The target is the core-binding (CB) domain-containing protein from Paenibacillus.

Target sequence: MMFEKFLNHLQQLGKADKTIQNYVASWNAFEKWMRVADPLVTDACYATQKDISDYKRYMLKSGCLNGSPAKPSTMQFRFVQLNAIFRFFC

Starting nanobody, numbered sequentially along its chain: QVQLQESGGGLVQAGGSLRLSCAASGSTISINRAGWYRQAPGKQREFVAISFSGGTFYAGSVKGRFTISRDNAKNTVYLQMNSLEPEDTAVYYCNVDTLDGNYWGQGTQVTVSA

Predicted structure:
Amino acid sequence: MMFEKFLNHLQQLGKADKTIQNYVASWNAFEKWMRVADPLVTDACYATQKDISDYKRYMLKSGCLNGSPAKPSTMQFRFVQLNAIFRFFC
Amino acid sequence: QVQLQESGGGLVQAGGSLRLSCAASGSTISINRAGWYRQAPGKQREFVAISFSGGTFYAGSVKGRFTISRDNAKNTVYLQMNSLEPEDTAVYYCNVDTLDGNYWGQGTQVTVSA
């Protein structure tokens, strides 16, 4: 759907598969969080700005990325990727 | 507490086909994303295909030749590989992401002879 379209867009632009996989990791982490935080939203592409802000706050408090400790600066880079995804959706 | 077992690898001639299977075992499994990755000798592991709730996505080198699918009733992920080339020779790994964690299989060897 929308995220598949985003990935195909990156591939058409010639982005490396490793770069594309980093976006997949960022989206997957957000999608998993959304399933718990707001189960009535069936597709994370409909997340509100409040949802996105709550996710970022949650992740910074946890101090972990994909089950491993990560610095806040590393998490902020992942948030830039998430913002780019939602910018494409709009 | 999820374990993945790949199968379906082997030796095949160029132009041939193989179907890989990745059976997930454990308690109730809710797969968020499933994928296939491969690693050729002397190279880094690379992305092949993913299946997520909103669709599929393929590496450019396999697009049109490989198809990822899954059977949720059997908790099994498949990779149909057609028009195989020697460059597809690698160990293929299944990756499954659930709400409980991320899991990898042990890998299955695919060898494509000229």

Every structure and binding effect described here was predicted by computation, and none was measured.

## Round 1

The nanobody took threonine in place of Arg33 in CDR1 and glycine in place of Asp100 in CDR3. The prediction was essentially no change in affinity, so the starting design remained the running best.

Arg33 had rested against the target's Val24, whereas the smaller threonine hydrogen-bonded to its Asn28, perhaps an even trade. Position 100 made no lasting contact either way.

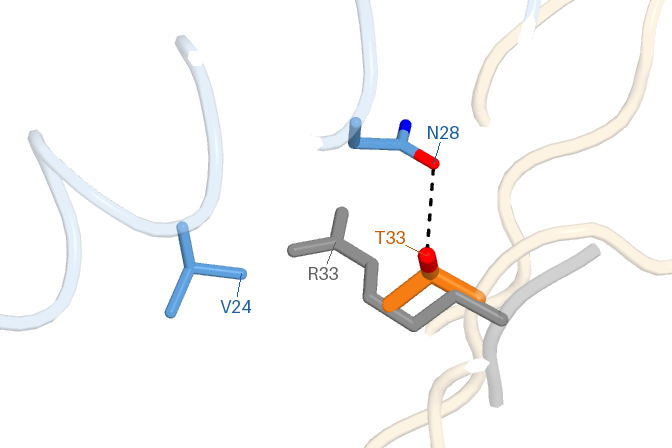
Threonine in place of Arg33 near the target's Val24 and Asn28, with the old side chain gray, the new one orange and target residues blue. The close-ups each come from a single predicted structure, whose polar contacts are dashed; only those that persist from model to model count as bonds in the text.

## Round 2

Next came leucine in place of Ile50 and methionine in place of Gly54, both in CDR2, with asparagine in place of Asp97 in CDR3. Against the running best, this variant lost heavily on predicted affinity.

It could not be placed reliably on the target. Asp97 had hydrogen-bonded to the target's Asn28 and formed a salt bridge with its Lys32. Neutral asparagine cannot form that bridge, though the other swaps may also have mattered.

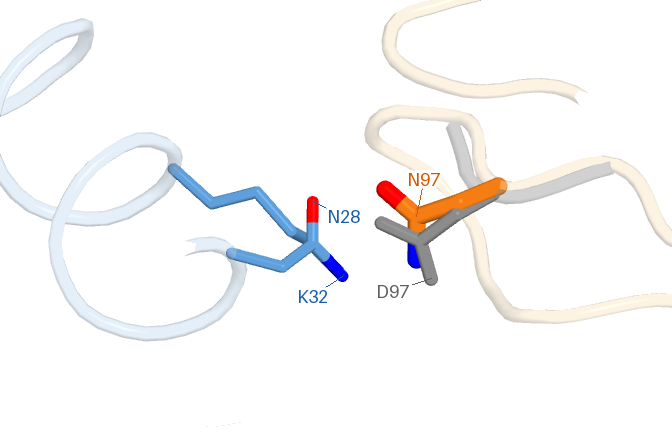
Asparagine in place of Asp97, overlaid on the earlier pose beside the target's Asn28 and Lys32.

## Round 3

Carrying histidine in place of Phe52 in CDR2 and arginine in place of Asp97, the nanobody was predicted to be a much weaker binder.

Its position was again uncertain. Phe52 had covered the target's Phe3, Glu4 and Leu7, a largely greasy patch that may suit polar histidine poorly. Arginine would also bring positive charge toward the target's Lys32.

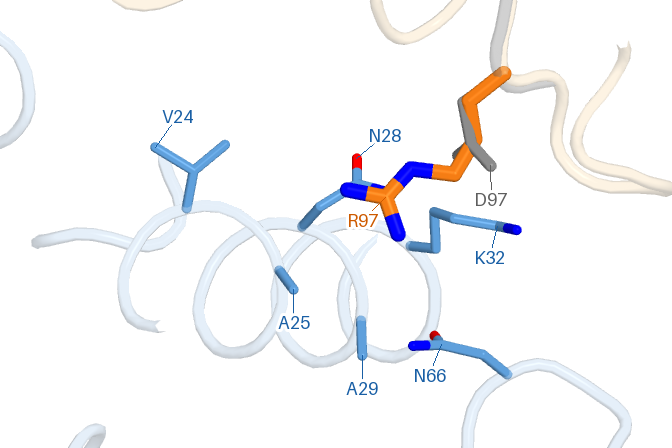
Arginine in place of Asp97, overlaid on the earlier pose near the target's Asn28 and Lys32.

## Round 4

The variant with glycine in place of Arg33 and tyrosine in place of Phe57 in CDR2 showed roughly unchanged predicted binding, and was not kept.

The pose, however, differed. Phe57 had sat against the target's Leu7, Asn8, Gln11 and Ile20. Tyrosine lay among its N-terminal residues, Leu7, Val24 and Trp27, and hydrogen-bonded to Glu31, while Gly33 held nothing steadily. Similar outcomes can conceal different interfaces.

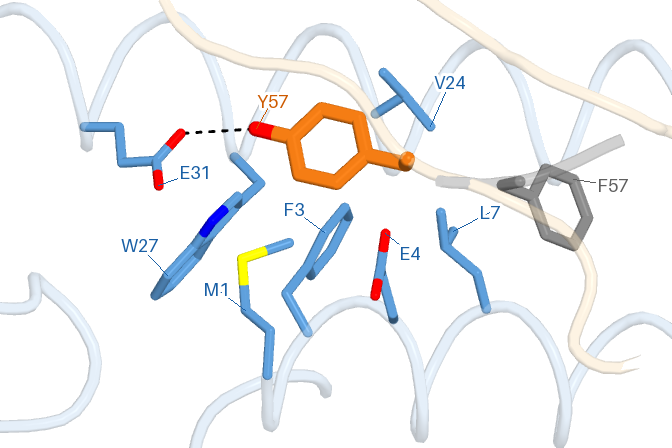
Tyrosine in place of Phe57 among target residues including Phe3, Leu7, Trp27 and Glu31.

## Round 5

Bearing leucine in place of Phe52 and glutamate in place of Asp97, the binder was expected to engage the target far less tightly than the running best.

No dependable pose emerged. Leucine kept the hydrophobic character and glutamate kept the charge, but both changed shape. Glutamate's extra length may have spoiled the fit to the target's Asn28 and Lys32.

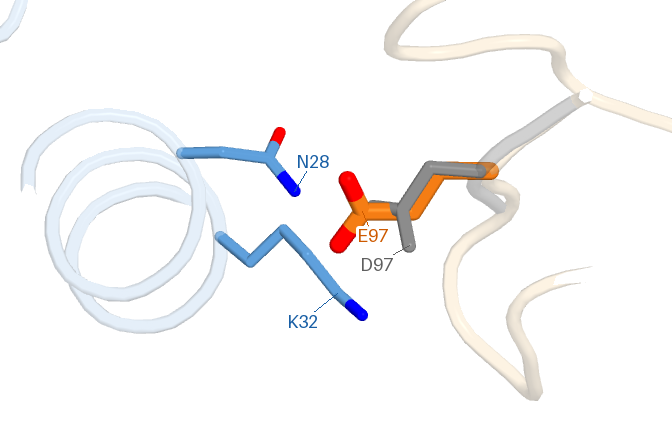
Glutamate in place of Asp97, overlaid on the earlier pose beside the target's Asn28 and Lys32.

## Round 6

In CDR2, isoleucine in place of Thr56 and tryptophan in place of Phe57 gave a large loss in computed affinity.

The binding geometry was unresolved. Thr56 had only grazed the target's Glu4, whereas Phe57 had fitted against its Leu7 and Ile20, so tryptophan's bulk was a plausible but unproven cause.

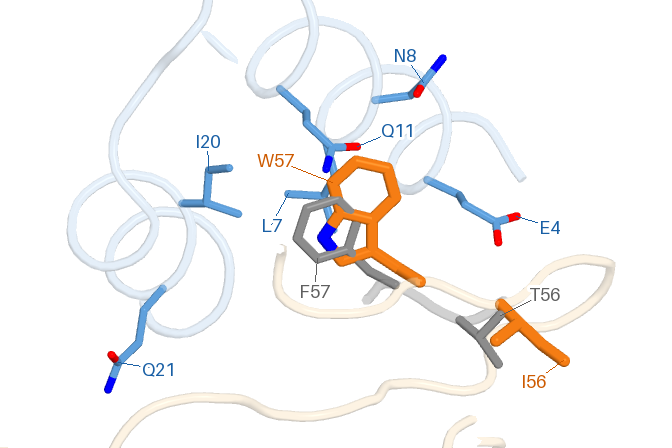
Tryptophan in place of Phe57 and isoleucine in place of Thr56, near the target's Glu4, Leu7 and Ile20.

## Round 7

This round combined glutamine in place of Ile31 in CDR1, threonine in place of Arg33 and lysine in place of Gly54. The variant won on predicted affinity and became the running best.

Thr33 nestled against the target's Asn28 and hydrogen-bonded to it. Gln31 brushed the target's Arg35, which isoleucine had not held, while Lys54 gave up glycine's backbone hydrogen bond to Met1. Since Thr33 had also appeared in a tie, the gain could not be pinned on it.

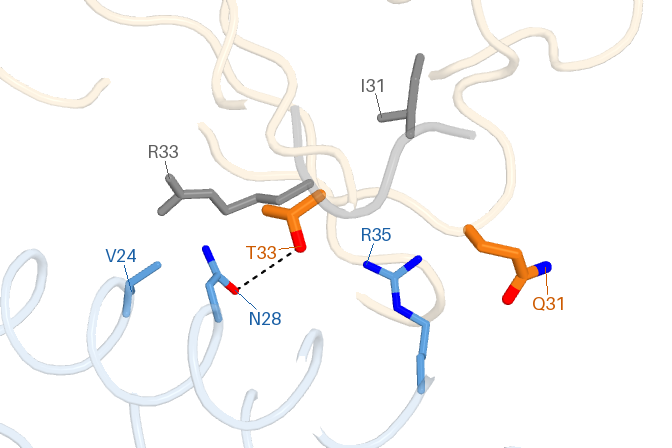
Threonine in place of Arg33 and glutamine in place of Ile31, near the target's Val24, Asn28 and Arg35.

## Round 8

With phenylalanine in place of Gln31, serine in place of Lys54 and glycine in place of Asp100, the nanobody was probably a weaker binder than the running best, by prediction.

Ser54 hydrogen-bonded to the backbone of the target's Met1, Phe31 only skimmed its Arg35, and Gly100 stayed uninvolved. Meanwhile, the binder's Phe47 and Ile50 let go of the target's Asp17 and Val24, which may have outweighed the added hydrogen bonds.

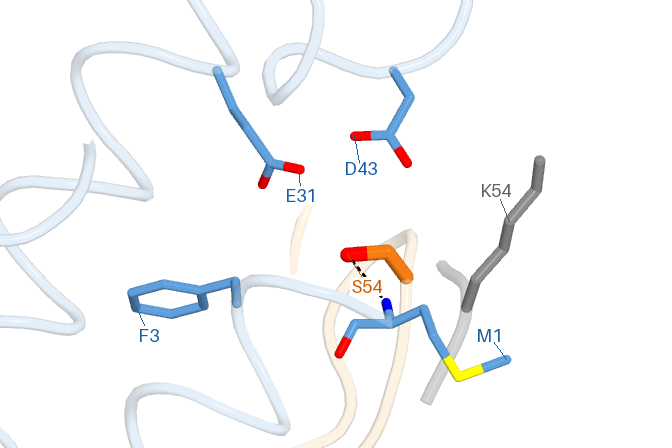
Serine in place of Lys54 near the target's Met1, Phe3, Glu31 and Asp43.

## Round 9

The variant with asparagine in place of Ile50 and aspartate in place of Asn102 in CDR3 showed better predicted binding and was carried forward.

Ile50 had leaned on the target's Val24. Asn50 instead hydrogen-bonded to its Gln21, amide to amide, and the framework's Phe47 also settled against Gln21. Position 102 had no stable contact before or after, making Asn50 the likelier contributor, although it was not tested alone.

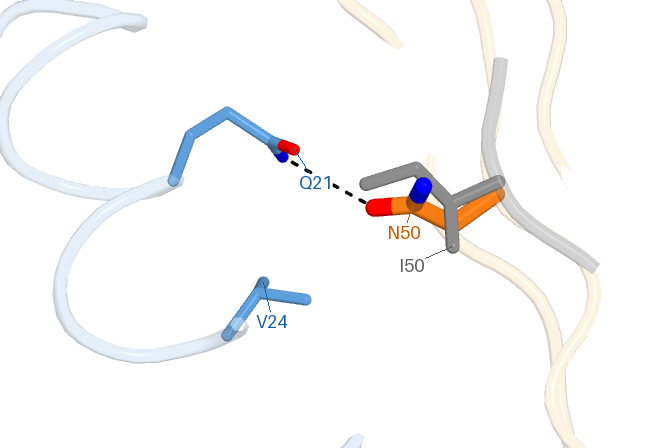
Asparagine in place of Ile50 beside the target's Gln21 and Val24.

## Round 10

Here the binder took isoleucine in place of Thr28, Gln31 and Tyr58, and leucine in place of Phe52. It was modelled as engaging the target more tightly, and became the running best.

Leu52 kept the target's Phe3 and Leu7 covered, exchanging Val24 for Glu4. Ile58 preserved a backbone hydrogen bond to the target's Gln11, while Ile28 and Ile31 made no persistent contact. The binder's Asn32 gained hydrogen bonds to the target's Asn28 and Glu31, possibly part of the benefit. Leucine's acceptability here also cast suspicion on Glu97 in round 5.

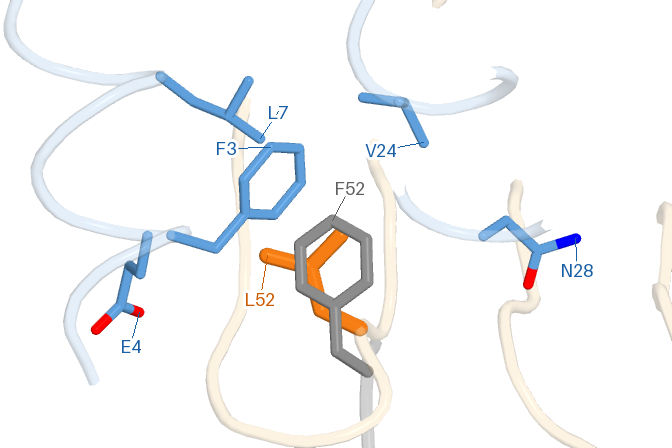
Leucine in place of Phe52 near the target's Phe3, Glu4, Leu7 and Val24.

## Round 11

Phenylalanine in place of Leu52, with asparagine in place of Ser53 in CDR2, brought a predicted loss in affinity.

The ring reached the target's Met1 and Val24 but left Glu4. Ser53 had hydrogen-bonded to the target's Glu31, which asparagine hardly reached, and the binder's Lys54 lost touch with the target's Asp43. The extra hydrophobic contact apparently did not compensate.

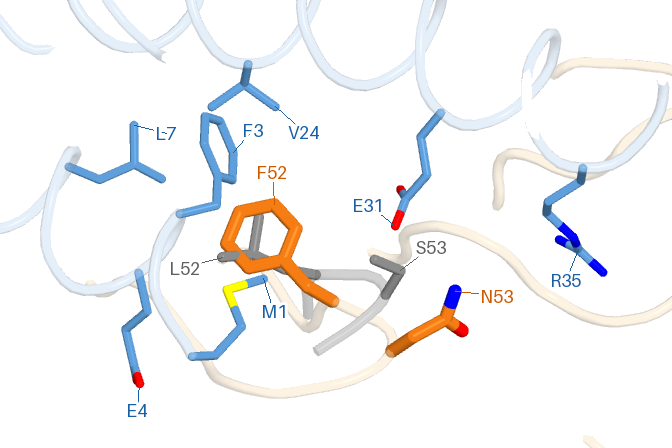
Phenylalanine in place of Leu52 and asparagine in place of Ser53, near the target's Phe3, Leu7 and Glu31.

## Round 12

With asparagine in place of Phe57 and glutamine in place of Asp97, the variant fell far behind the running best on predicted affinity.

It had no trustworthy placement. The swaps removed both the ring against the target's Leu7 and Ile20 and the charge paired with its Lys32, and either loss could have been responsible.

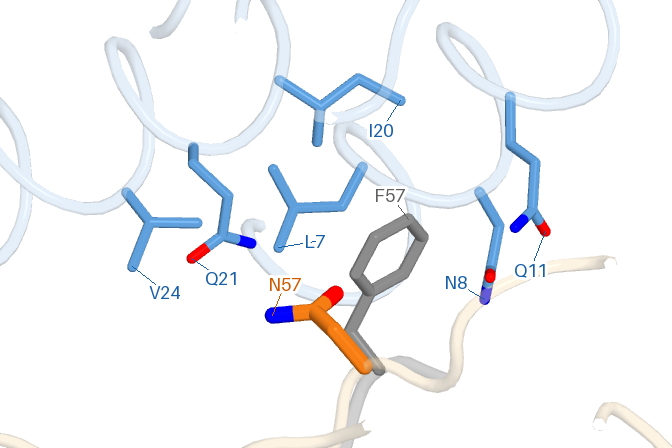
Asparagine in place of Phe57, overlaid on the earlier pose near the target's Leu7, Asn8, Gln11 and Ile20.

## Round 13

Carrying aspartate in place of Asn32, leucine in place of Thr33, phenylalanine in place of Asn50 and asparagine in place of Ser53, the nanobody was expected to be a far weaker binder.

Asp32 formed a salt bridge with the target's Arg35, and Leu33 and Phe50 both pressed against its Val24. But hydrogen bonds from the swapped positions to the target's Gln21, Asn28 and Glu31 disappeared, suggesting that this network was worth more than the new contacts.

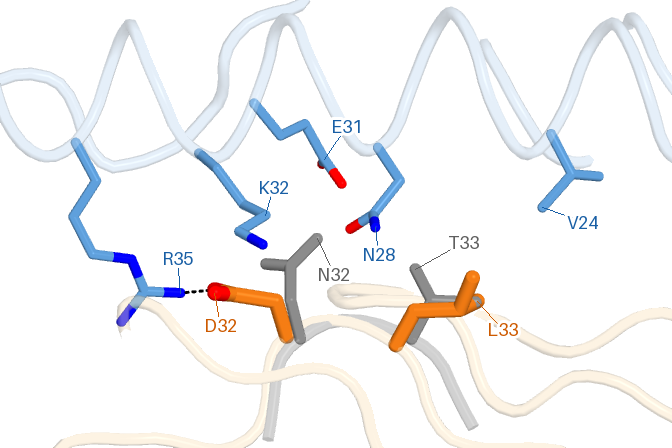
Aspartate in place of Asn32 and leucine in place of Thr33, near the target's Val24, Asn28, Glu31 and Arg35.

## Round 14

The variant with leucine in place of Asn50, threonine in place of Ser53 and tyrosine in place of Asp97 showed much poorer computed binding.

Thr53 kept the hydrogen bond to the target's Glu31, but Leu50 traded the one to Gln21 for contact with Val24. Tyr97 merely lay against the target's Asn28, without a hydrogen bond or the Lys32 salt bridge. The binder's Asn32 also lost its bonds to Asn28 and Glu31.

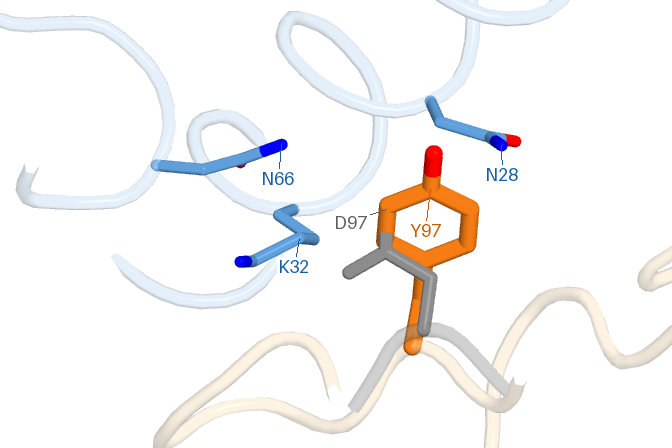
Tyrosine in place of Asp97 near the target's Asn28, Lys32 and Asn66.

## Round 15

Bearing alanine in place of both Ser53 and Gly55 in CDR2, the binder was predicted to hold the target far less tightly.

Its pose could not be established. Ala53 lacked the hydroxyl that had bonded to the target's Glu31. Gly55 had lain lightly against the target's Met1 and Glu4, where a methyl group might crowd the interface or strain the loop.

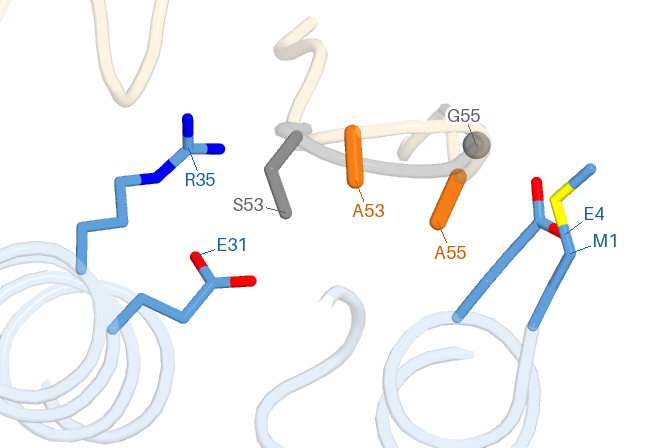
Alanine in place of Gly55 and Ser53, overlaid on the earlier pose near the target's Met1, Glu4 and Glu31.

## Round 16

Isoleucine in place of Asn50 and phenylalanine in place of Leu52 produced a large drop in predicted affinity.

Both restored residues touched the target's Val24, but the hydrogen bond from position 50 to Gln21 vanished. So did bonds from the binder's Thr56 and Lys63 to the target's Glu4 and Asn8. As in round 11, reaching Val24 did not seem to repay the polar losses.

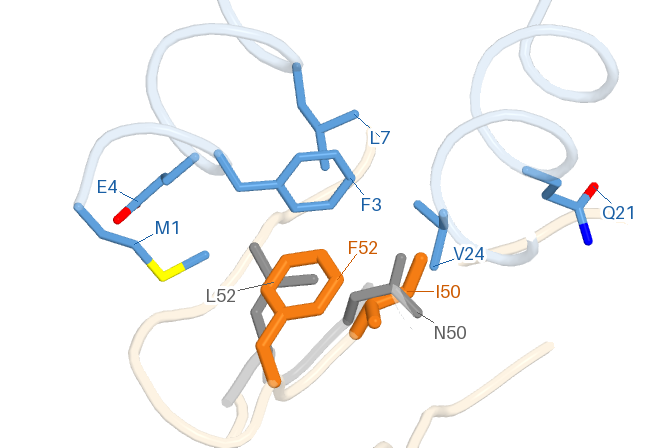
Isoleucine in place of Asn50 and phenylalanine in place of Leu52, near the target's Phe3, Leu7, Gln21 and Val24.

## What the target wanted

The overall best came from round 10 and built on rounds 7 and 9. It had a confidently modelled interface and far better predicted binding than the start.

Final nanobody: QVQLQESGGGLVQAGGSLRLSCAASGSIISINTAGWYRQAPGKQREFVANSLSKGTFIAGSVKGRFTISRDNAKNTVYLQMNSLEPEDTAVYYCNVDTLDGDYWGQGTQVTVSA

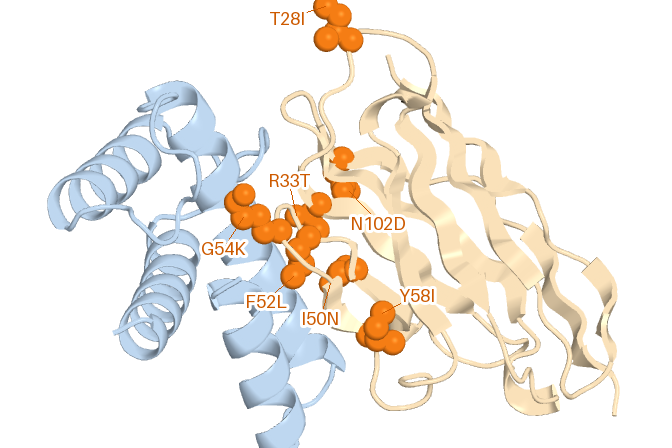
The whole final complex, with the target pale blue, the binder pale orange and side chains that differ from the start as orange spheres.

The predictions favored hydrophobic side chains of moderate size near the target's N-terminus: the binder's Leu52 against Phe3 and Leu7, and Phe57 against Leu7 and Ile20. Elsewhere they favored short polar ones, with the binder's Asn50 bonding to Gln21, Thr33 to Asn28, Ser53 to Glu31, and Asn32 to Asn28, Glu31 and Arg35. The framework helped too, through Tyr37 and Phe47 at the target's Gln21 and Lys63 at its Asn8 and Gln11.

They also favored keeping the binder's Asp97 opposite the target's Lys32. Every variant replacing it fared far worse, even with glutamate, though each carried other swaps. With the same caveat, the predictions argued against tryptophan or asparagine at binder position 57, alanines at 53 and 55, and giving up hydrogen bonds for more hydrophobic contact with the target's Val24.